# Shaping an antibody interface against a DUF3240 protein

The target is a DUF3240 domain-containing protein from Pseudomonadota. Its binding site combines an acidic stretch of helix with an adjoining proline-rich loop.

Target sequence: MDRDLCKLTLVYPVATEDRIIDFLLDEEPPLPGFVSWRAEGHGGSFEGCSAREKVRGRIERGMLVMVLGRARLETLLADLRNKCAIPHLAYWIEPVERFGTYA

Starting antibody Fv: VH: EVQLVQSGAEVKKPGESLRISCKGSGYIFTINIESWVRQMPGKGLEWMGRINPSTSKQNYSPSFQGHVTLSADKSISTAYLQWSSLKASDTAIYYCARQGFFLQGAFASWGQGTLVTVSS VL: DIQMTQSPSSLSASVGDRVTITCRASQSIGDYFNWYQQKPGKAPKLLIYAADKLASGVPSRFSGRLSGTDFTLTISSLQPEDFATYYCQQTVKRPYTFGQGTKVEIK

Structure prediction before any mutation:
Amino acid sequence: MDRDLCKLTLVYPVATEDRIIDFLLDEEPPLPGFVSWRAEGHGGSFEGCSAREKVRGRIERGMLVMVLGRARLETLLADLRNKCAIPHLAYWIEPVERFGTYA
Amino acid sequence: EVQLVQSGAEVKKPGESLRISCKGSGYIFTINIESWVRQMPGKGLEWMGRINPSTSKQNYSPSFQGHVTLSADKSISTAYLQWSSLKASDTAIYYCARQGFFLQGAFASWGQGTLVTVSS
Amino acid sequence: DIQMTQSPSSLSASVGDRVTITCRASQSIGDYFNWYQQKPGKAPKLLIYAADKLASGVPSRFSGRLSGTDFTLTISSLQPEDFATYYCQQTVKRPYTFGQGTKVEIK
């Protein structure tokens, strides 16, 4: 029973999206589903940006969210740190009151 | 609607090569994992391996490592199982299956199976 | 490798009977556990995922249960279309292993 649901949000350079998705799909045990999209970042450092991003002053970021239990989340975060070395990967965690799906 | 359609039955001799196919529809091919399962005549199910169609990364069961090759062509939503040199012991039905991303890796959808017969 | 030991290997039952099939994992797998039904000449079909969740379109007479490393599939009132072989499977880690199967025959 997952009594401690969390929402994990990842933010990463768009160029690293294939590596992150491949890593997530390769995880053991399997992760629940996730959704991703593209966003523009504003402010902050331009380190890790493409030359095009530095010229335009707009940083393209991938965004990805997943709802999972805290225990699995902690193992995933450890795996991300140890096995998926993505520079400038950011994340945050939010509690989830309830998660469900309709058939 | 999710469908996995496999190529037709094959009759081969030991030592011959073979590639069988599994074409998926009704889902986003590149964000799903395709697994292959062998069922020898009168026997149970054996997982052979899987492929990530987006990156072509494979994971094989130790029993099949080095004997088969998995590949995918994402432009036509098709996964392949290939032998470079068939053995008589490869006689079996081969299934492809889509691992359900929201189902904790359960094999949610299955192809109809491809019978491969290898005999002299 | 995680071994999945399924029992019984076969059983015969009458329409309306309550049927229980068990599967035991050789180590802890949580609820990364699935049941499949395979009718003669057909591909397997997912019945139960996450140990106790019914797959889409599966009748409510099927249910799954887990206790530690012991998993059960129950058919509360056996129907003629339930004649099949049932397989358990773990998906906690590769290689994804199946039980040997349980053949359910209708008397």
């Amino acid at each position: 029973m997952d009594r401690d649901l969390c929402k994990l949000t990842l933010v990463y350079p768009v160029a690293t999206e294939d590596r992150i998705i491949d890593f997530l799909l390769d995880e053991e045990p399997p992760l629940p589903g996730f959704v991703s999209w593209r966003a523009e970042g504003h402010g902050g450092s331009f380190e890790g940006c493409s030359a095009r991003e530095k010229v335009r002053g707009r940083i393209e970021r991938g965004m990805l969210v997943m709802v999972l239990g805290r225990a699995r989340l902690e193992t995933l975060l450890a795996d991300l740190r140890n096995k998926c070395a993505i520079p400038h990967l950011a994340y945050w965690i939010e509690p989830v009151e309830r998660f469900g799906t309709y058939a | 609607e999710v469908q996995l359609v496999q190529s037709g039955a094959e009759v081969k001799k030991p030592g011959e090569s073979l590639r069988i196919s599994c074409k998926g529809s009704g889902y986003i091919f590149t964000i799903n994992i395709e697994s292959w399962v062998r069922q020898m005549p009168g026997k149970g199910l054996e997982w052979m391996g899987r492929i990530n169609p987006s990156t072509s990364k494979q994971n094989y069961s130790p029993s099949f490592q080095g004997h088969v090759t998995l590949s995918a062509d994402k432009s036509i939503s098709t996964a392949y199982l290939q032998w470079s040199s068939l053995k008589a012991s490869d006689t079996a039905i081969y299934y492809c299956a889509r691992q359900g991303f929201f189902l904790q890796g359960a094999f949610a959808s299955w192809g109809q199976g491809t019978l491969v017969t290898v005999s002299s | 490798d995680i071994q999945m030991t399924q029992s019984p290997s076969s059983l015969s039952a009458s329409v309306g009977d309550r049927v229980t099939i068990t599967c035991r994992a050789s180590q802890s797998i949580g609820d990364y556990f699935n049941w499949y039904q395979q009718k003669p000449g057909k591909a397997p079909k997912l019945l139960i995922y996450a140990a106790d969740k019914l797959a889409s379109g599966v009748p409510s007479r099927f249910s799954g249960r887990l206790s530690g490393t012991d998993f059960t599939l129950t058919i509360s009132s056996l129907q003629p279309e339930d004649f099949a072989t049932y397989y358990c499977q773990q998906t906690v880690k590769r290689p994804y292993t199946f039980g040997q199967g349980t053949k359910v025959e209708i008397k």

Numbering runs sequentially along each chain. The structures and binding effects described here may be plausible, but all are computed and none is measured. Each design edits the parent sequence, meaning the best one so far.

## The helix and the loop beyond it

The first design makes the edit R50T in heavy-chain CDR-H2, where arginine hydrogen bonds to the backbone of target L25 and forms a salt bridge with D26. It ranks worse and is dropped. No reliable binding arrangement emerges; threonine is probably too short to replace those interactions, and it lacks the charge.

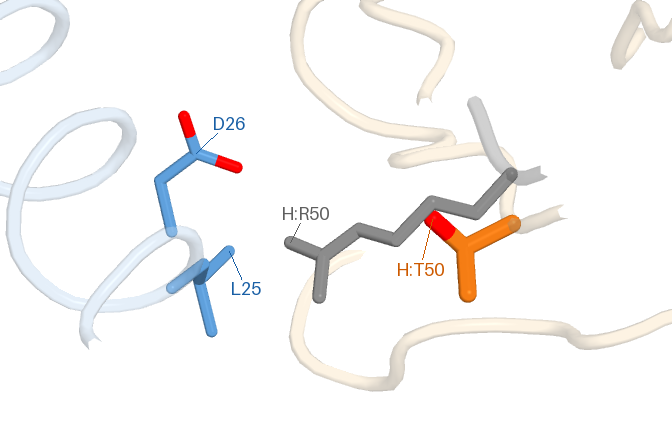
Heavy-chain R50T is shown with the old side chain gray, the new one orange, and target L25 and D26 blue. Here and below, any dashes link polar atoms that lie close in one sampled model; some don't hold up in repeat predictions, and the text doesn't count them.

Heavy-chain F101L replaces a CDR-H3 ring lying against target G33 and F34. The edit is predicted to be helpful and is kept. Leucine rests on target L25, while heavy-chain T55 gains contact with target D18 and light-chain R94 loses its salt bridge to target D26. The smaller side chain may let the antibody settle more comfortably.

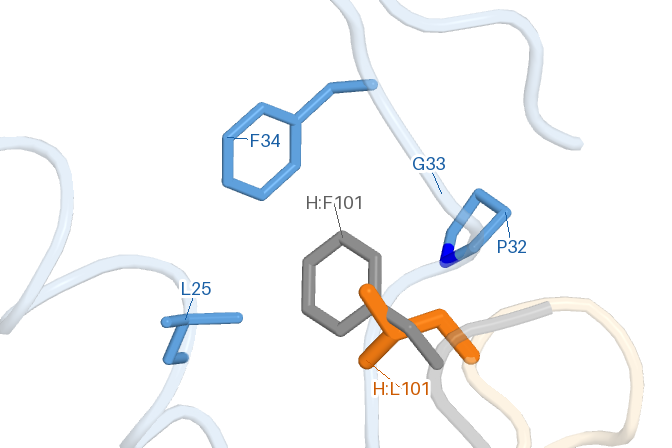
Heavy-chain F101L appears with target L25, P32, G33 and F34.

Heavy-chain N59T alters a residue that only grazes target D26. The ranking hardly moves, so asparagine stays. Threonine is equally peripheral, and a new salt bridge from heavy-chain K57 to target D22 brings no evident benefit.

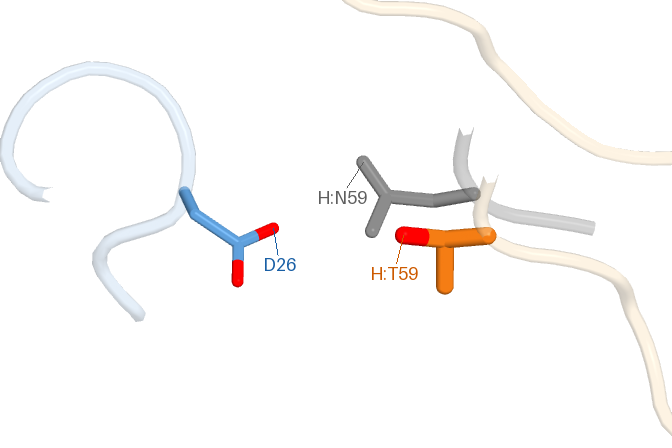
Heavy-chain N59T appears beside target D26.

## The acidic patch and its nonpolar neighbors

Light-chain V92S and R94G change CDR-L3 together. The valine contacts target P29, while the arginine hydrogen bonds to the backbone of target D26 and holds E28 through packing, a salt bridge and a hydrogen bond from its own backbone. The pair is predicted to destabilize the complex greatly and is discarded. The antibody can no longer be placed with confidence. Losing arginine's network is a likely cause, although the edits are not separated.

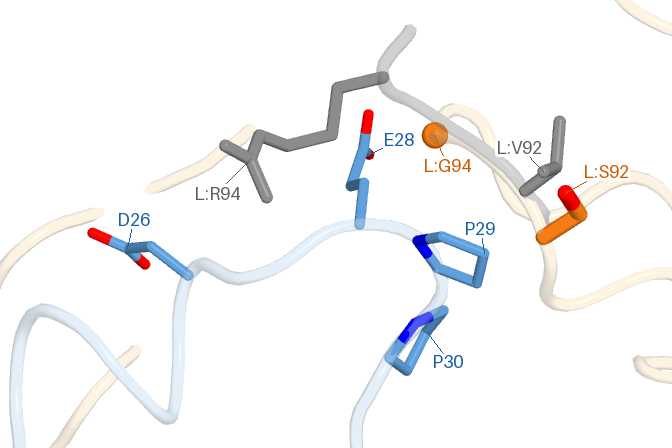
Light-chain V92S and R94G appear with target D26, E28, P29 and P30.

The next design combines heavy-chain N52Y, at a hydrogen bond to target D22, with light-chain V92Y, at the contact with target P29. It is predicted to bind more tightly and becomes the parent sequence. Heavy-chain Y52 covers target I21 and L25, and light-chain Y92 still meets P29. New hydrogen bonds join heavy-chain N59 to target D26 and light-chain Y32 to the backbone of target P30, though heavy-chain I33 loses its packing against L25. The rings plausibly bury more nonpolar surface, but neither can be credited alone.

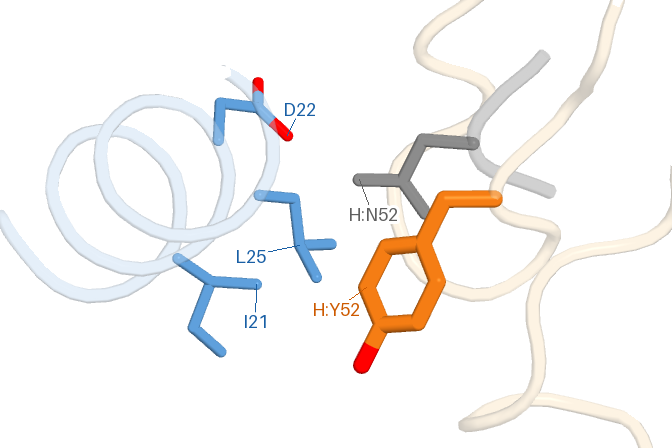
Heavy-chain N52Y appears with target I21, D22 and L25.

Heavy-chain L101I reshapes the side chain resting on target L25. The edit is predicted to be harmless but offers no gain, and leucine remains. Isoleucine merely brushes target G33, suggesting that contact with L25 from this position is dispensable.

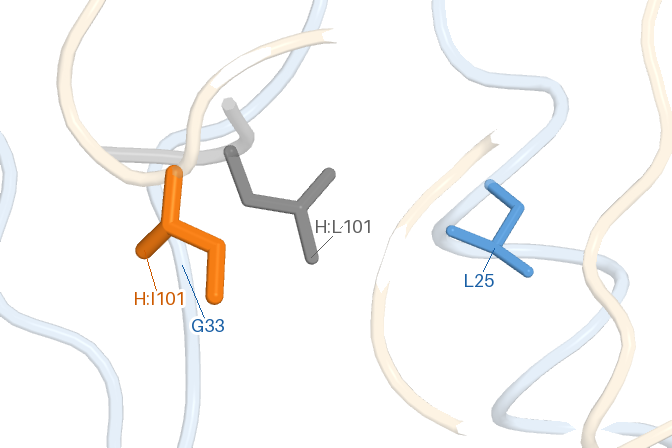
Heavy-chain L101I is shown with target L25 and G33.

Heavy-chain K57H replaces a lysine that lies against target D22 and forms a salt bridge with D26. It is expected to enhance affinity and is carried forward. Histidine contacts both aspartates and hydrogen bonds to D26, so a compact polar ring may suit this spot better than a flexible charge.

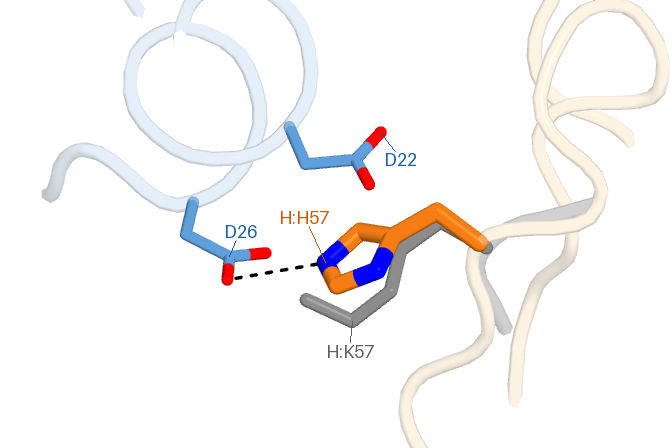
Heavy-chain K57H appears with target D22 and D26.

## CDR-H3 and the proline-rich loop

Heavy-chain L101R is paired with light-chain T91D. In this parent sequence, the leucine only skims target L25, L31 and P32, and the threonine skims target P30. The design ranks about level and is not adopted. Arginine finds no lasting partner and aspartate stays at the fringe of P30, which may explain why both charges are tolerated.

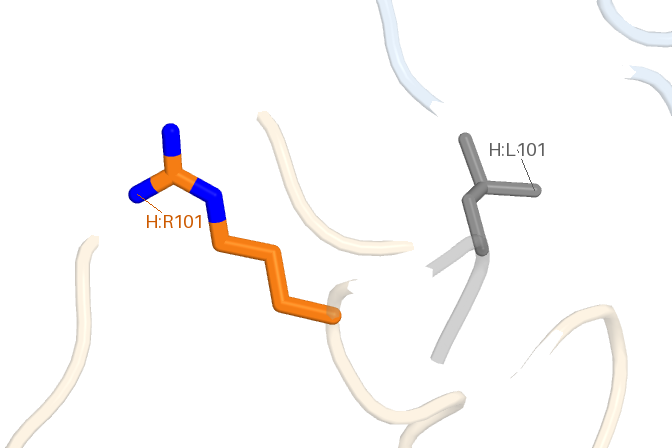
Heavy-chain L101R is shown with the old binder laid onto the new pose and no target residue close enough to draw.

Heavy-chain L101S comes with light-chain K93Y and R94N. The leucine is peripheral, the lysine contacts target E28, and the arginine engages target D26 and E28. This design is predicted to bind far more weakly and is set aside. Serine grazes target G33, tyrosine keeps the E28 contact, and asparagine scarcely reaches E28. The antibody shifts: heavy-chain Y52 and T55 lose contacts with target I21, D18 and D22, while heavy-chain H57 and F102 gain others with target L25, P32 and F99. Arginine's removal is again a plausible cause, though not an isolated one.

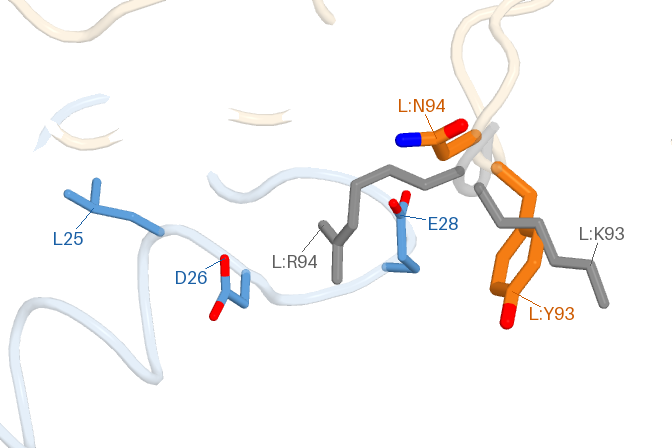
Light-chain K93Y and R94N appear with target L25, D26 and E28.

Heavy-chain F102W enlarges the ring against target G33. Predicted binding is essentially unchanged, so the parent sequence stands. Tryptophan also reaches target F34, but that extra contact apparently adds little.

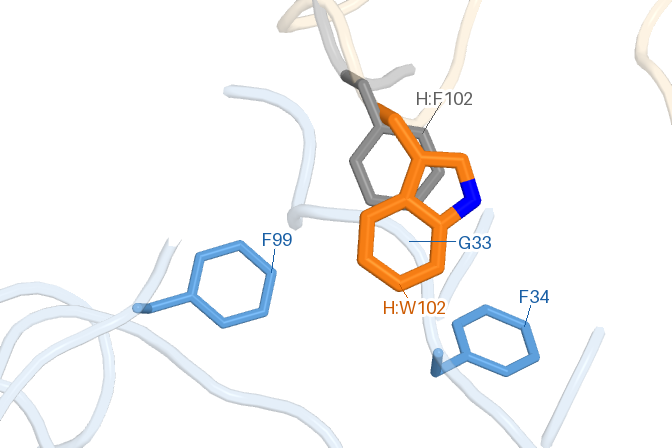
Heavy-chain F102W is shown with target G33, F34 and F99.

Heavy-chain I33L, F102W and G105A are then combined. Beforehand, isoleucine grazes target L25, phenylalanine lies on G33, and glycine has no persistent contact. The combination is predicted to stabilize the complex, and all three edits are kept. Leucine packs against target L25, tryptophan against G33 and F99, and alanine against P30; heavy-chain T55 also reaches target I21. Because F102W alone is neutral, the gain probably involves the added packing of leucine, alanine or both, perhaps in concert with tryptophan.

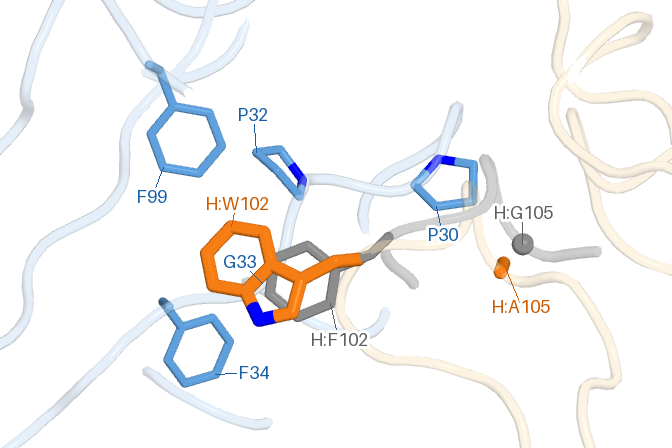
Heavy-chain F102W and G105A appear with target P30, P32, G33, F34 and F99.

Heavy-chain Q104G removes a side chain with no regular target partner. The edit is predicted to be harmless but is not retained. Glycine likewise makes no stable contact, consistent with a minor role for this position.

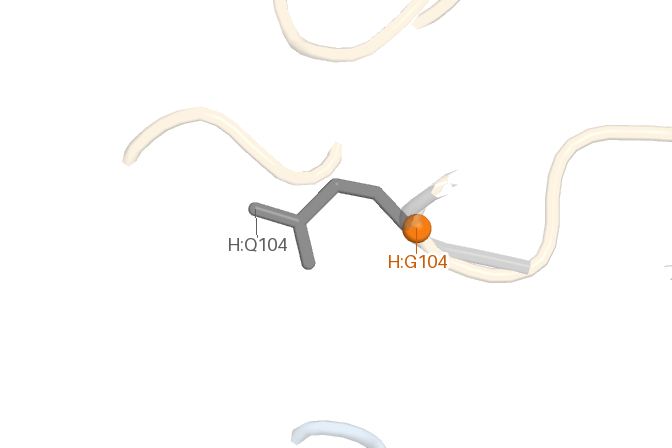
Heavy-chain Q104G is shown with no target residue near enough to draw.

## The charged contacts and the rim

Heavy-chain R50K and W102R accompany light-chain R94N. The original residues engage, respectively, the backbone of target L25, target G33 and F99, and target D26 and E28. The set is expected to reduce affinity and is rejected. Lysine only brushes L25, the new arginine meets target T101, and asparagine retains just its backbone hydrogen bond to E28. Heavy-chain N59 also loses its bond to target D26. Any of these losses could contribute.

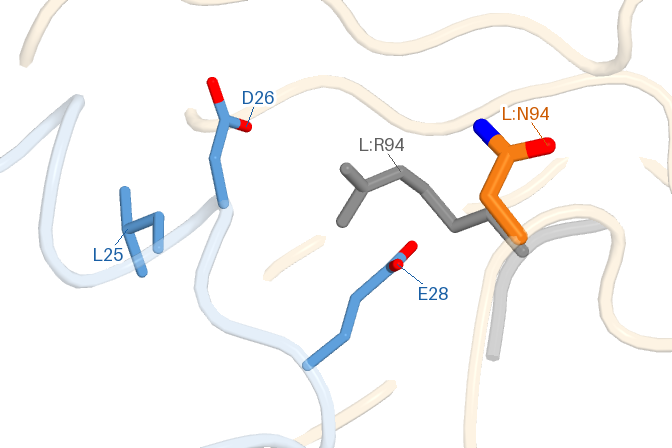
Light-chain R94N appears with target L25, D26 and E28.

Heavy-chain S54K lengthens a residue that has no steady contact. The design ranks alongside the parent sequence, which stays. Lysine approaches target E17, D18 and I21, probably too loosely to help, and heavy-chain T55 loses contact with I21.

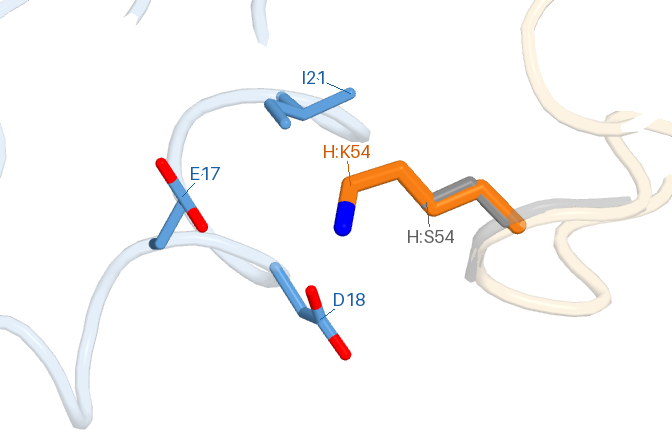
Heavy-chain S54K appears with target E17, D18 and I21.

Heavy-chain S54K is next paired with light-chain F33L; neither original residue consistently touches the target. The predicted effect is neutral, and neither edit is kept. Lysine skims target E17 and I21, leucine stays unengaged, and heavy-chain T55 again loses I21, so the pair seems to add no firm interaction.

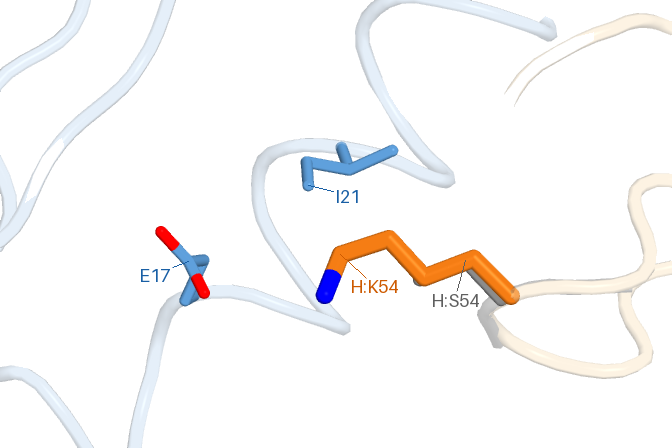
Heavy-chain S54K is shown beside target E17 and I21.

Light-chain G30E adds a charge at a CDR-L1 position lacking a stable contact. It is predicted to be harmless, and glycine is retained. Glutamate also finds no partner, presumably staying clear of the acidic patch.

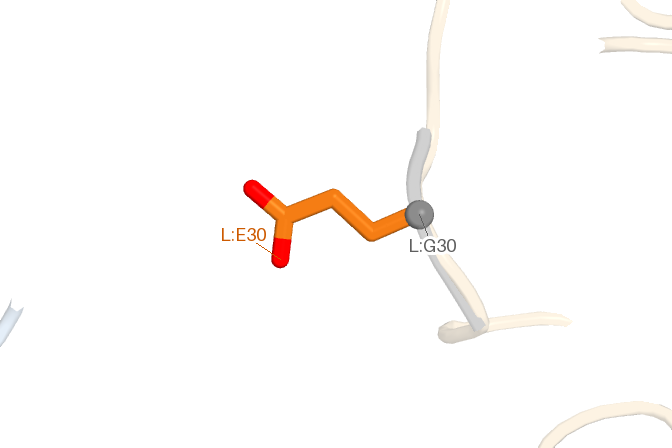
Light-chain G30E is shown with no target residue within drawing range.

Heavy-chain S54K and light-chain D31N again alter residues without lasting target contacts. Expected affinity is about the same, leaving the parent sequence in place. Lysine now forms salt bridges with target E17 and D18 but sits near the positive target R38, while asparagine remains unengaged. Heavy-chain T55 loses target I21, and heavy-chain W102 trades target F99 for F34. Repulsion and lost packing may offset the salt bridges.

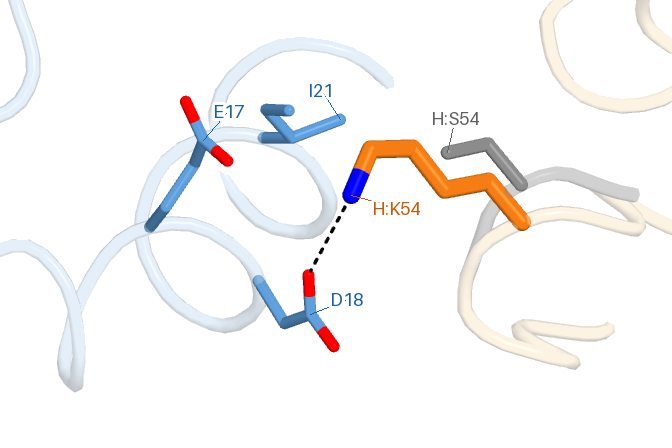
Heavy-chain S54K is drawn with target E17, D18 and I21.

Heavy-chain A105P and light-chain R94W replace the alanine on target P30 and the arginine on target D26 and E28. Together they are predicted to be harmful and are dropped. Proline still meets P30, and tryptophan preserves the packing and the hydrogen bond from its backbone to E28. However, the E28 salt bridge and D26 hydrogen bond disappear, and heavy-chain W102 leaves target F99. The polar losses may be responsible, as may proline's constraint on the loop.

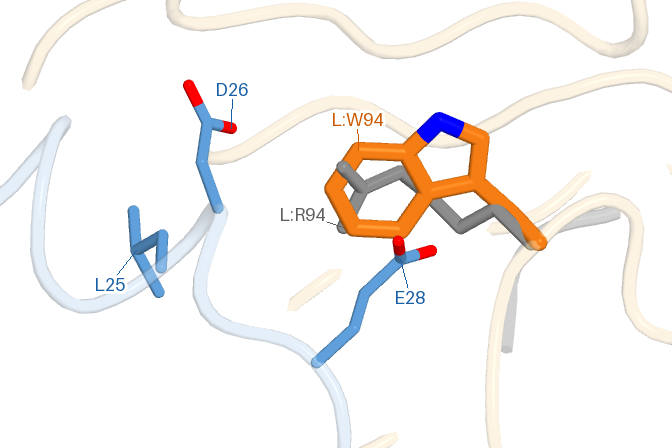
Light-chain R94W appears with target L25, D26 and E28.

## The assembled interface

The best design carries heavy-chain I33L, N52Y, K57H, F101L, F102W and G105A, with light-chain V92Y. It ranks far better than the start, and its interface is predicted with moderate confidence.

Final sequence: VH: EVQLVQSGAEVKKPGESLRISCKGSGYIFTINLESWVRQMPGKGLEWMGRIYPSTSHQNYSPSFQGHVTLSADKSISTAYLQWSSLKASDTAIYYCARQGLWLQAAFASWGQGTLVTVSS VL: DIQMTQSPSSLSASVGDRVTITCRASQSIGDYFNWYQQKPGKAPKLLIYAADKLASGVPSRFSGRLSGTDFTLTISSLQPEDFATYYCQQTYKRPYTFGQGTKVEIK

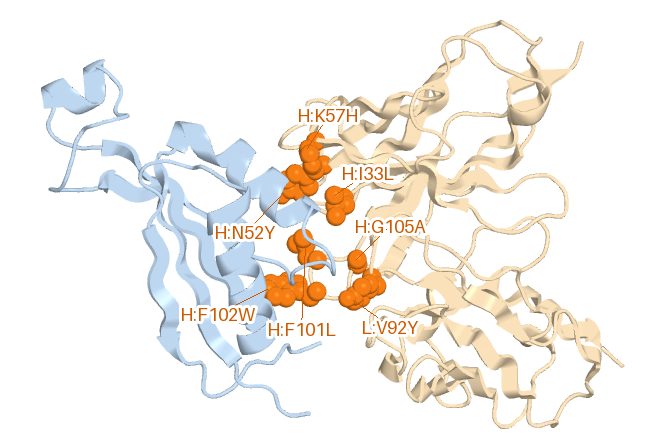
The final complex shows the target in pale blue and the binder in pale orange, with side chains that differ from the start as orange spheres.

Along the helix, the predictions favor nonpolar cover for target I21 and L25, supplied by heavy-chain Y52 and L33. Around these sit hydrogen-bonding side chains: heavy-chain R50 for the backbone of target L25, heavy-chain T55 for target D22, and heavy-chain H57 and N59 for target D26.

Along the loop, they favor light-chain R94 at target D26 and E28, with light-chain K93 alongside. Aromatic light-chain Y32 and Y92 and small heavy-chain A105 cover target P29 and P30. Heavy-chain W102 lays a ring on target G33 and F99, while heavy-chain L101 bonds to G33 through its backbone and tolerates some side-chain variation.

The predictions argue against phenylalanine at heavy-chain 101, shortening heavy-chain R50, or replacing light-chain R94. Every design lacking that light-chain arginine ranks worse, although each also carries other edits. Extra charge at the rim brings no predicted gain.